# Side-chain replacements in a minibinder against a Chloroflexota pilus assembly protein

The target was a pilus assembly protein from Chloroflexota.

Target sequence: MIMLSFVVGAVDLGYAYQHYGVVLNSSREGARLYSRLPCTGSNRLALRNAIIDAVVTEAGGGRINVRDQDVILSPDPASGCPTEGSPVDVQVRIRYESQFGELIGVDTIPISASTSMVYYGTDISQSGS

Starting binder: SIKEAKERVKRMKKGLTGKLKDIADNSPNPDSEDTYKEYMGIMENLEILDKIEEILDEEEAAQ

All structures and outcomes here came from computational predictions of the complex, with nothing measured.

## Step 1: Lys13Pro+Glu47Phe

Lys13Pro+Glu47Phe, applied to the starting design, yielded a far looser predicted binder. Lys13 in the binder's first helix had only grazed target Asp53, as had Glu47 in its second helix with target Ala46. The variant could not be placed reliably. Proline may have disrupted the helix, but the replacements were not tested separately.

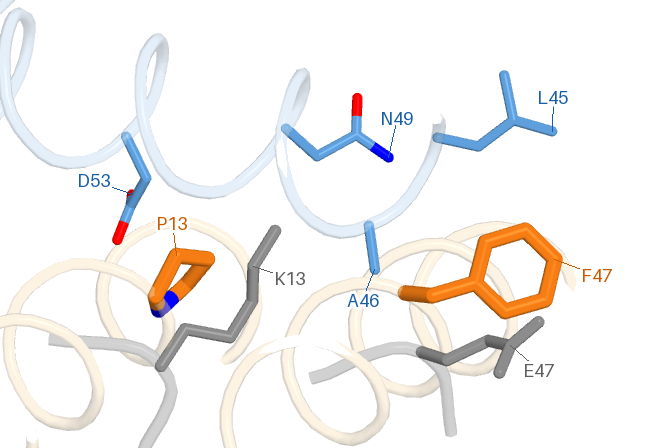
Lys13Pro+Glu47Phe overlaid on the earlier pose near target Ala46 and Asp53, with old side chains gray, new ones orange and target residues blue. Throughout, dashed lines are the polar contacts of just the one model drawn; some don't hold up in repeat predictions, and the text doesn't count them.

## Step 2: Leu46Tyr

Once Leu46Tyr was made, predicted recognition of the target improved. The leucine, in the second helix, had scarcely reached target Ala50. Tyrosine lay against target Asn49, Ala50 and Asp53, hydrogen bonding to Asp53 and the Asn49 backbone. A longer side chain with a polar tip apparently suited this partly polar surface, and the variant became the incumbent.

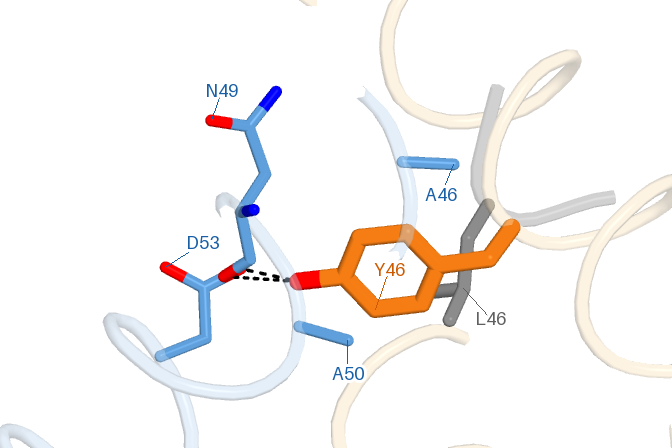
Leu46Tyr beside target Ala46, Asn49, Ala50 and Asp53.

## Step 3: Ala24Glu

In this binder, Ala24Glu sharply reduced predicted binding. The alanine, in the first helix, had nestled against target Arg36 and Leu37, whereas glutamate gave no credible complex. Despite the nearby arginine, the site probably could not accommodate a long, charged side chain.

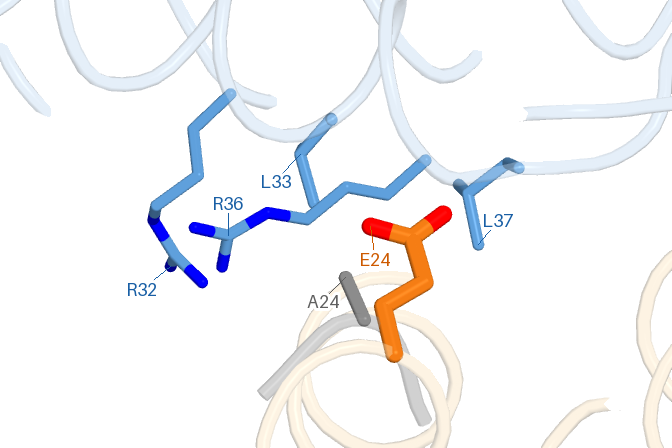
Ala24Glu overlaid on the earlier pose, with target Arg32, Leu33, Arg36 and Leu37.

## Step 4: Tyr39Pro

With Tyr39Pro in place, the binder was predicted to fall far short of the incumbent. Tyr39, in the second helix, had rested on target Leu37 and Pro38 while hydrogen bonding to target Asn43 and the Pro38 backbone. No dependable binding mode remained. Proline cannot supply those bonds and may also have distorted the helix.

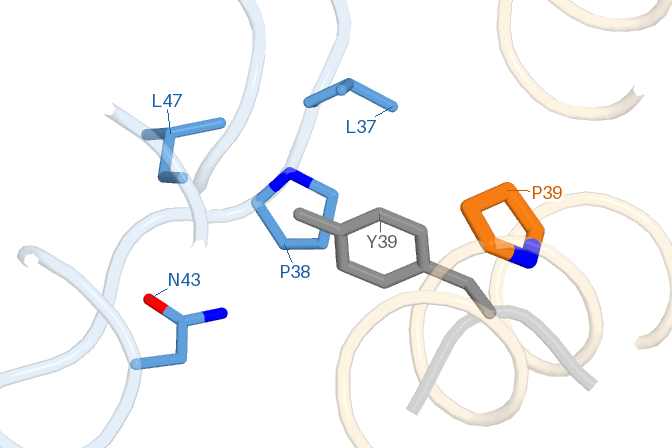
Tyr39Pro with target Leu37, Pro38, Asn43 and Leu47.

## Step 5: Ala24Val

Introduced into the binder, Ala24Val gave an improved computed affinity. Valine kept alanine's contacts with target Arg36 and Leu37 and added Arg32 and Leu33, suggesting that there was room for a little more nonpolar bulk. Binder Thr17 meanwhile shifted from target Ala54 to Ala50. Val24 was carried forward.

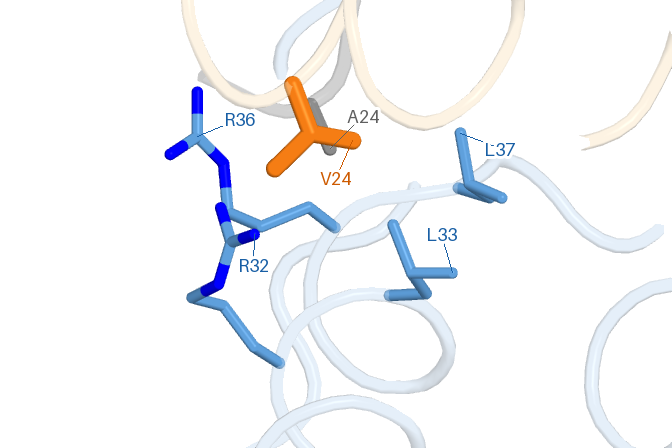
Ala24Val among target Arg32, Leu33, Arg36 and Leu37.

## Step 6: Val24Tyr

Next to the incumbent, the Val24Tyr variant was predicted to bind far worse. Tyrosine met target Leu37 and Pro38 but gave up Arg32, Leu33 and Arg36. Binder Leu20 also lost target Leu37, though binder Tyr36 gained target Asp123. The ring was probably too large for the space valine had filled.

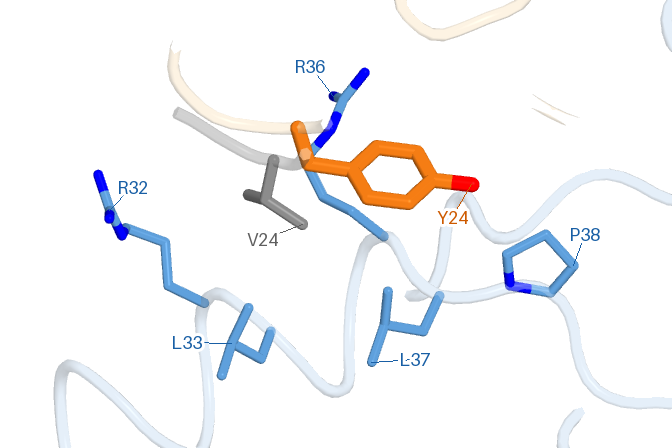
Val24Tyr with target Arg32, Leu33, Arg36, Leu37 and Pro38.

## Step 7: Glu33Asp

Applying Glu33Asp yielded a binder predicted to be about equivalent to the incumbent, which stayed. Glu33, in the second helix, had merely brushed target Ser129, and the shorter aspartate found no consistent partner. There was seemingly little to lose here.

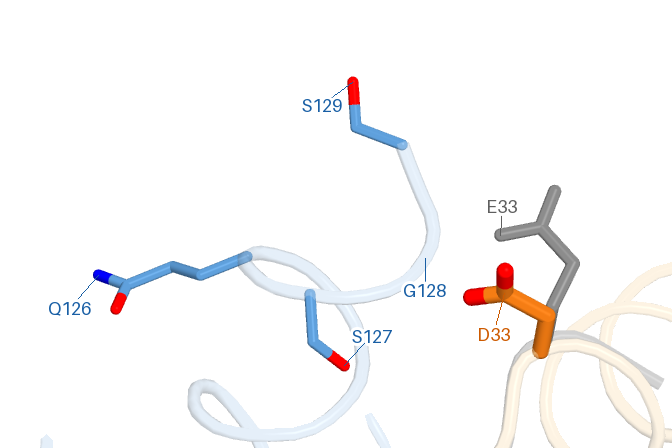
Glu33Asp near target Gln126 through Ser129.

## Step 8: Tyr39Asn

When Tyr39Asn was made, modelled recognition deteriorated greatly. Asparagine still touched target Leu37 and Pro38 but made neither of tyrosine's hydrogen bonds, presumably for lack of reach.

The changes spread further. Binder Lys13 and Lys21 lost their salt bridges to target Asp53 and Glu29, binder Val24 lost target Leu37, and binder Asp25 approached the like-charged target Glu29. New contacts from binder Pro30 and Asp31 to target Arg36 evidently did not compensate.

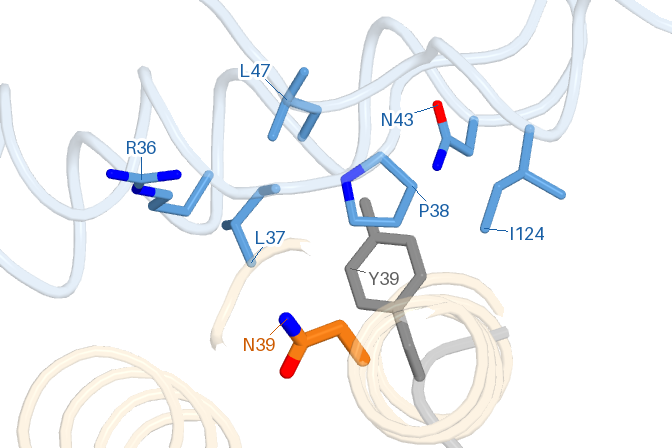
Tyr39Asn with target Arg36, Leu37, Pro38 and Asn43.

## Step 9: Glu33Met+Met43Gln

Glu33Met+Met43Gln severely reduced this binder's predicted binding. Glu33 had been peripheral, while Met43 in the second helix had leaned on target Ala46 and Leu47. The variant had no convincing placement. Putting a polar amide on that nonpolar patch was a plausible cause, although neither replacement was isolated.

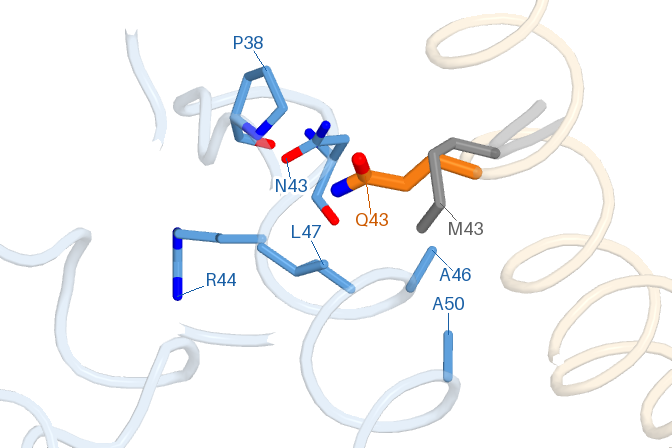
Met43Gln overlaid on the earlier pose near target Asn43, Ala46 and Leu47.

## Step 10: Thr17Val+Glu47Ala

Carrying Thr17Val+Glu47Ala, the binder outperformed the incumbent in the predictions. In the first helix, Thr17 had contacted target Ala50, and valine covered both Ala50 and Ala54. Glu47 had skimmed target Ser42 and Ala46, and alanine skimmed only Ala46. Trading threonine's hydroxyl for a methyl plausibly suited the target alanines, but removing the glutamate could also have helped. Both replacements were kept.

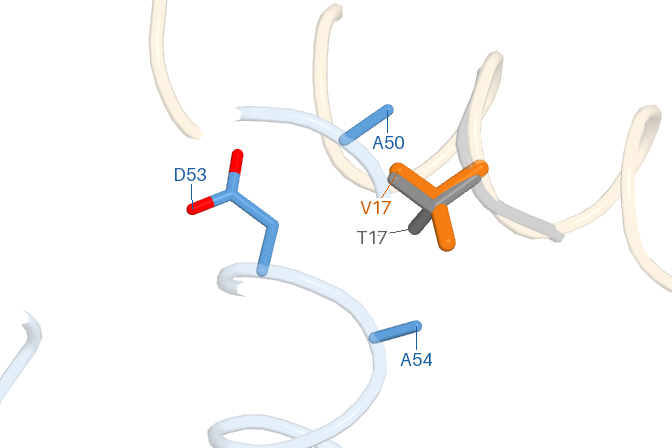
Thr17Val facing target Ala50, Asp53 and Ala54.

## Step 11: Glu33Ser+Tyr46Asp

Introducing Glu33Ser+Tyr46Asp left the expected affinity badly compromised. Glu33 had hardly touched target Ile124, but Tyr46 had covered target Ala46, Asn49 and Ala50, hydrogen bonding to target Asp53 and the Asn49 backbone. No reliable complex emerged. Losing the ring and placing an acid near Asp53 seemed the likelier problem, though the pairing left that unproven.

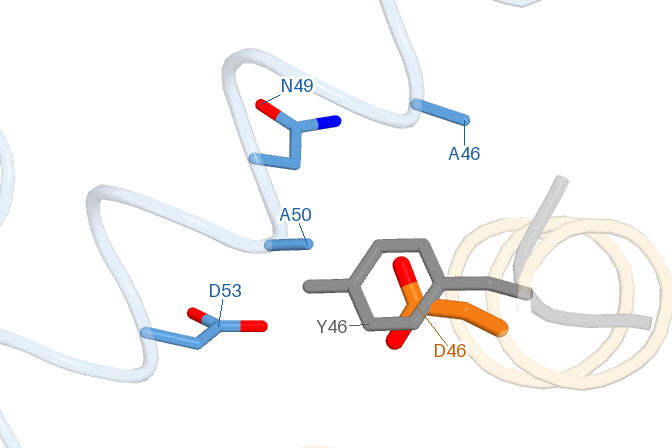
Tyr46Asp with target Ala46, Asn49, Ala50 and Asp53.

## Step 12: Asp31Leu

Compared with the incumbent, the Asp31Leu variant was modelled as binding better, and it took over. The aspartate, in the binder's connecting loop, had made only a glancing contact with target Ile124. Leucine settled against target Pro38, a natural nonpolar partner. The loop may also have seated better, since binder Ser27 gained a backbone hydrogen bond to target Arg36 and binder Asn29 bonded to the backbone of target Tyr120.

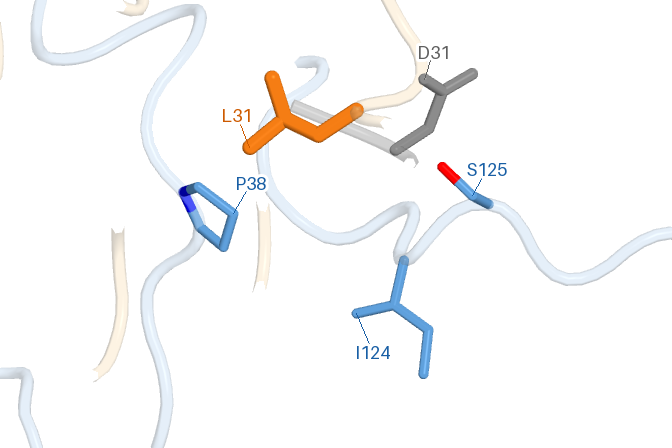
Asp31Leu near target Pro38, Ile124 and Ser125.

## Step 13: Glu33Gln

Glu33Gln, applied to the new incumbent, yielded roughly equivalent predicted binding and was not kept. A faint contact with target Ser125 gave way to an equally faint one with Ile124, suggesting that the charge here mattered little.

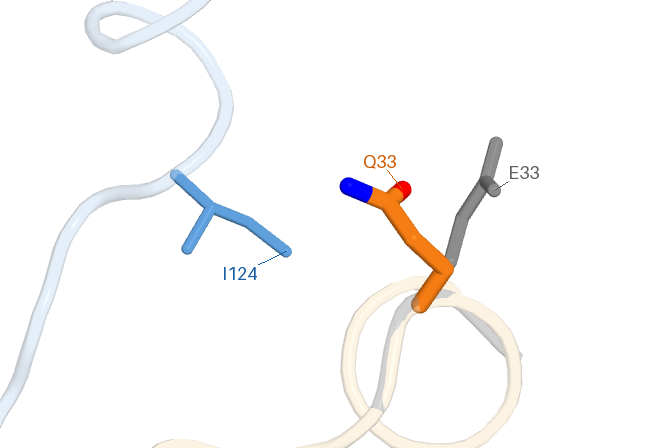
Glu33Gln beside target Ile124.

## Step 14: Ser27Ala

After Ser27Ala, predicted recognition continued essentially unaltered. This loop residue bonded to target Arg36 through its own backbone, and alanine did likewise, which probably made the hydroxyl dispensable. The incumbent kept serine.

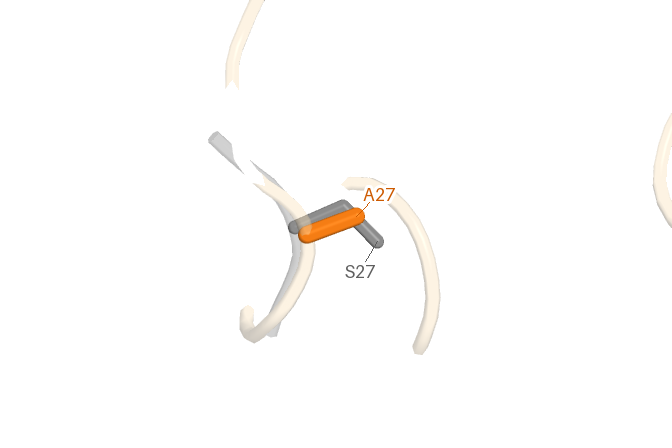
Ser27Ala, with no target residue near enough to be drawn.

## Step 15: Met43Ile

In this binder, Met43Ile did not appreciably alter computed binding, so methionine stayed. Isoleucine preserved the contacts with target Ala46 and Leu47 and added target Asn43, while binder Asn29 lost its bond to target Tyr120. Either hydrophobic shape appeared to serve this patch.

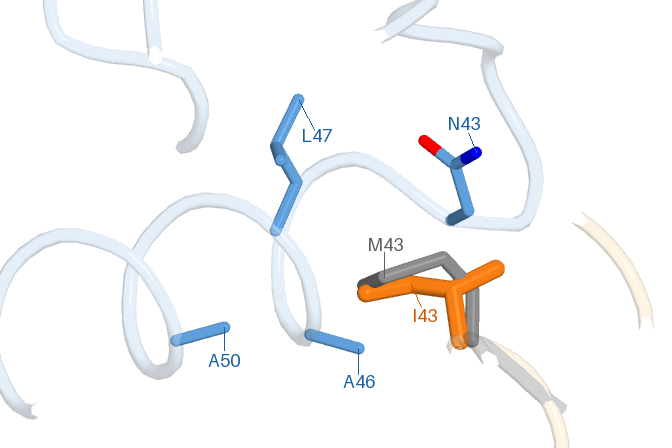
Met43Ile with target Asn43, Ala46, Leu47 and Ala50.

## Step 16: Tyr39Ala

With Tyr39Ala in place, the binder was predicted to underperform the incumbent. Alanine still touched target Pro38 but lost Leu37 and both hydrogen bonds. Binder Asn29 and Leu31 let go of target Tyr120 and Pro38, respectively. Binder Pro28 gained a backbone hydrogen bond to target Arg36 and binder Met40 reached target Pro38, perhaps cushioning the loss.

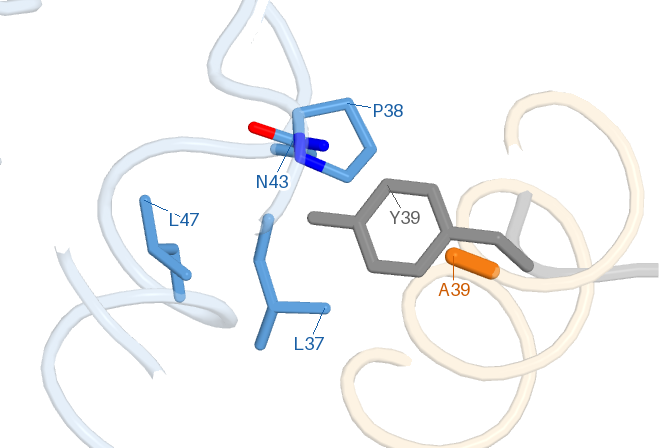
Tyr39Ala with target Leu37, Pro38, Asn43 and Leu47.

## The resulting design and what the target favored

The best design was the incumbent from step 12, carrying Thr17Val+Ala24Val+Asp31Leu+Leu46Tyr+Glu47Ala. Its modelled interface was confident, and its predicted binding was far better than that of the start.

Final binder: SIKEAKERVKRMKKGLVGKLKDIVDNSPNPLSEDTYKEYMGIMENYAILDKIEEILDEEEAAQ

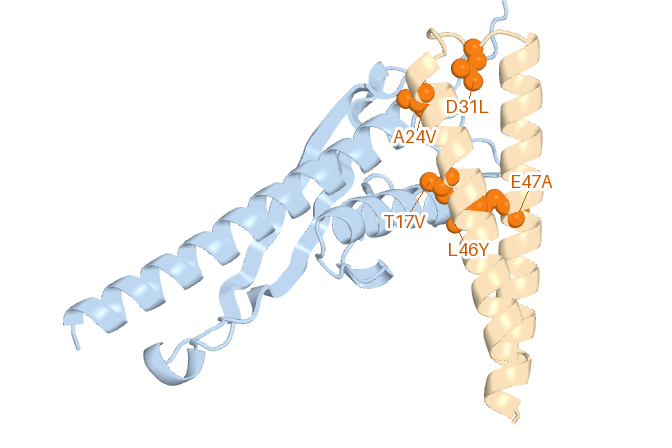
The whole final complex, with the target pale blue, the binder pale orange and side chains differing from the start as orange spheres.

The predictions favored tyrosines at binder positions 39 and 46, each combining packing with hydrogen bonds, and a hydrophobic methionine or isoleucine between them at 43. They also favored compact valine at 24, leucine at 31 against target Pro38, and valine at 17, which was tested only alongside Ala47. Binder Lys13, Lys21 and Asp25 supplied complementary charges, pairing respectively with target Asp53, with Glu29 and Glu58, and with Arg32, although their individual worth was untested. Binder positions 27 and 33 tolerated conservative changes.

The predictions argued against glutamate or a bulky ring at binder position 24, and against every replacement tried for Tyr39. On the weaker evidence of paired replacements, they also discouraged proline in the first helix, a polar side chain at 43 and an acid at 46.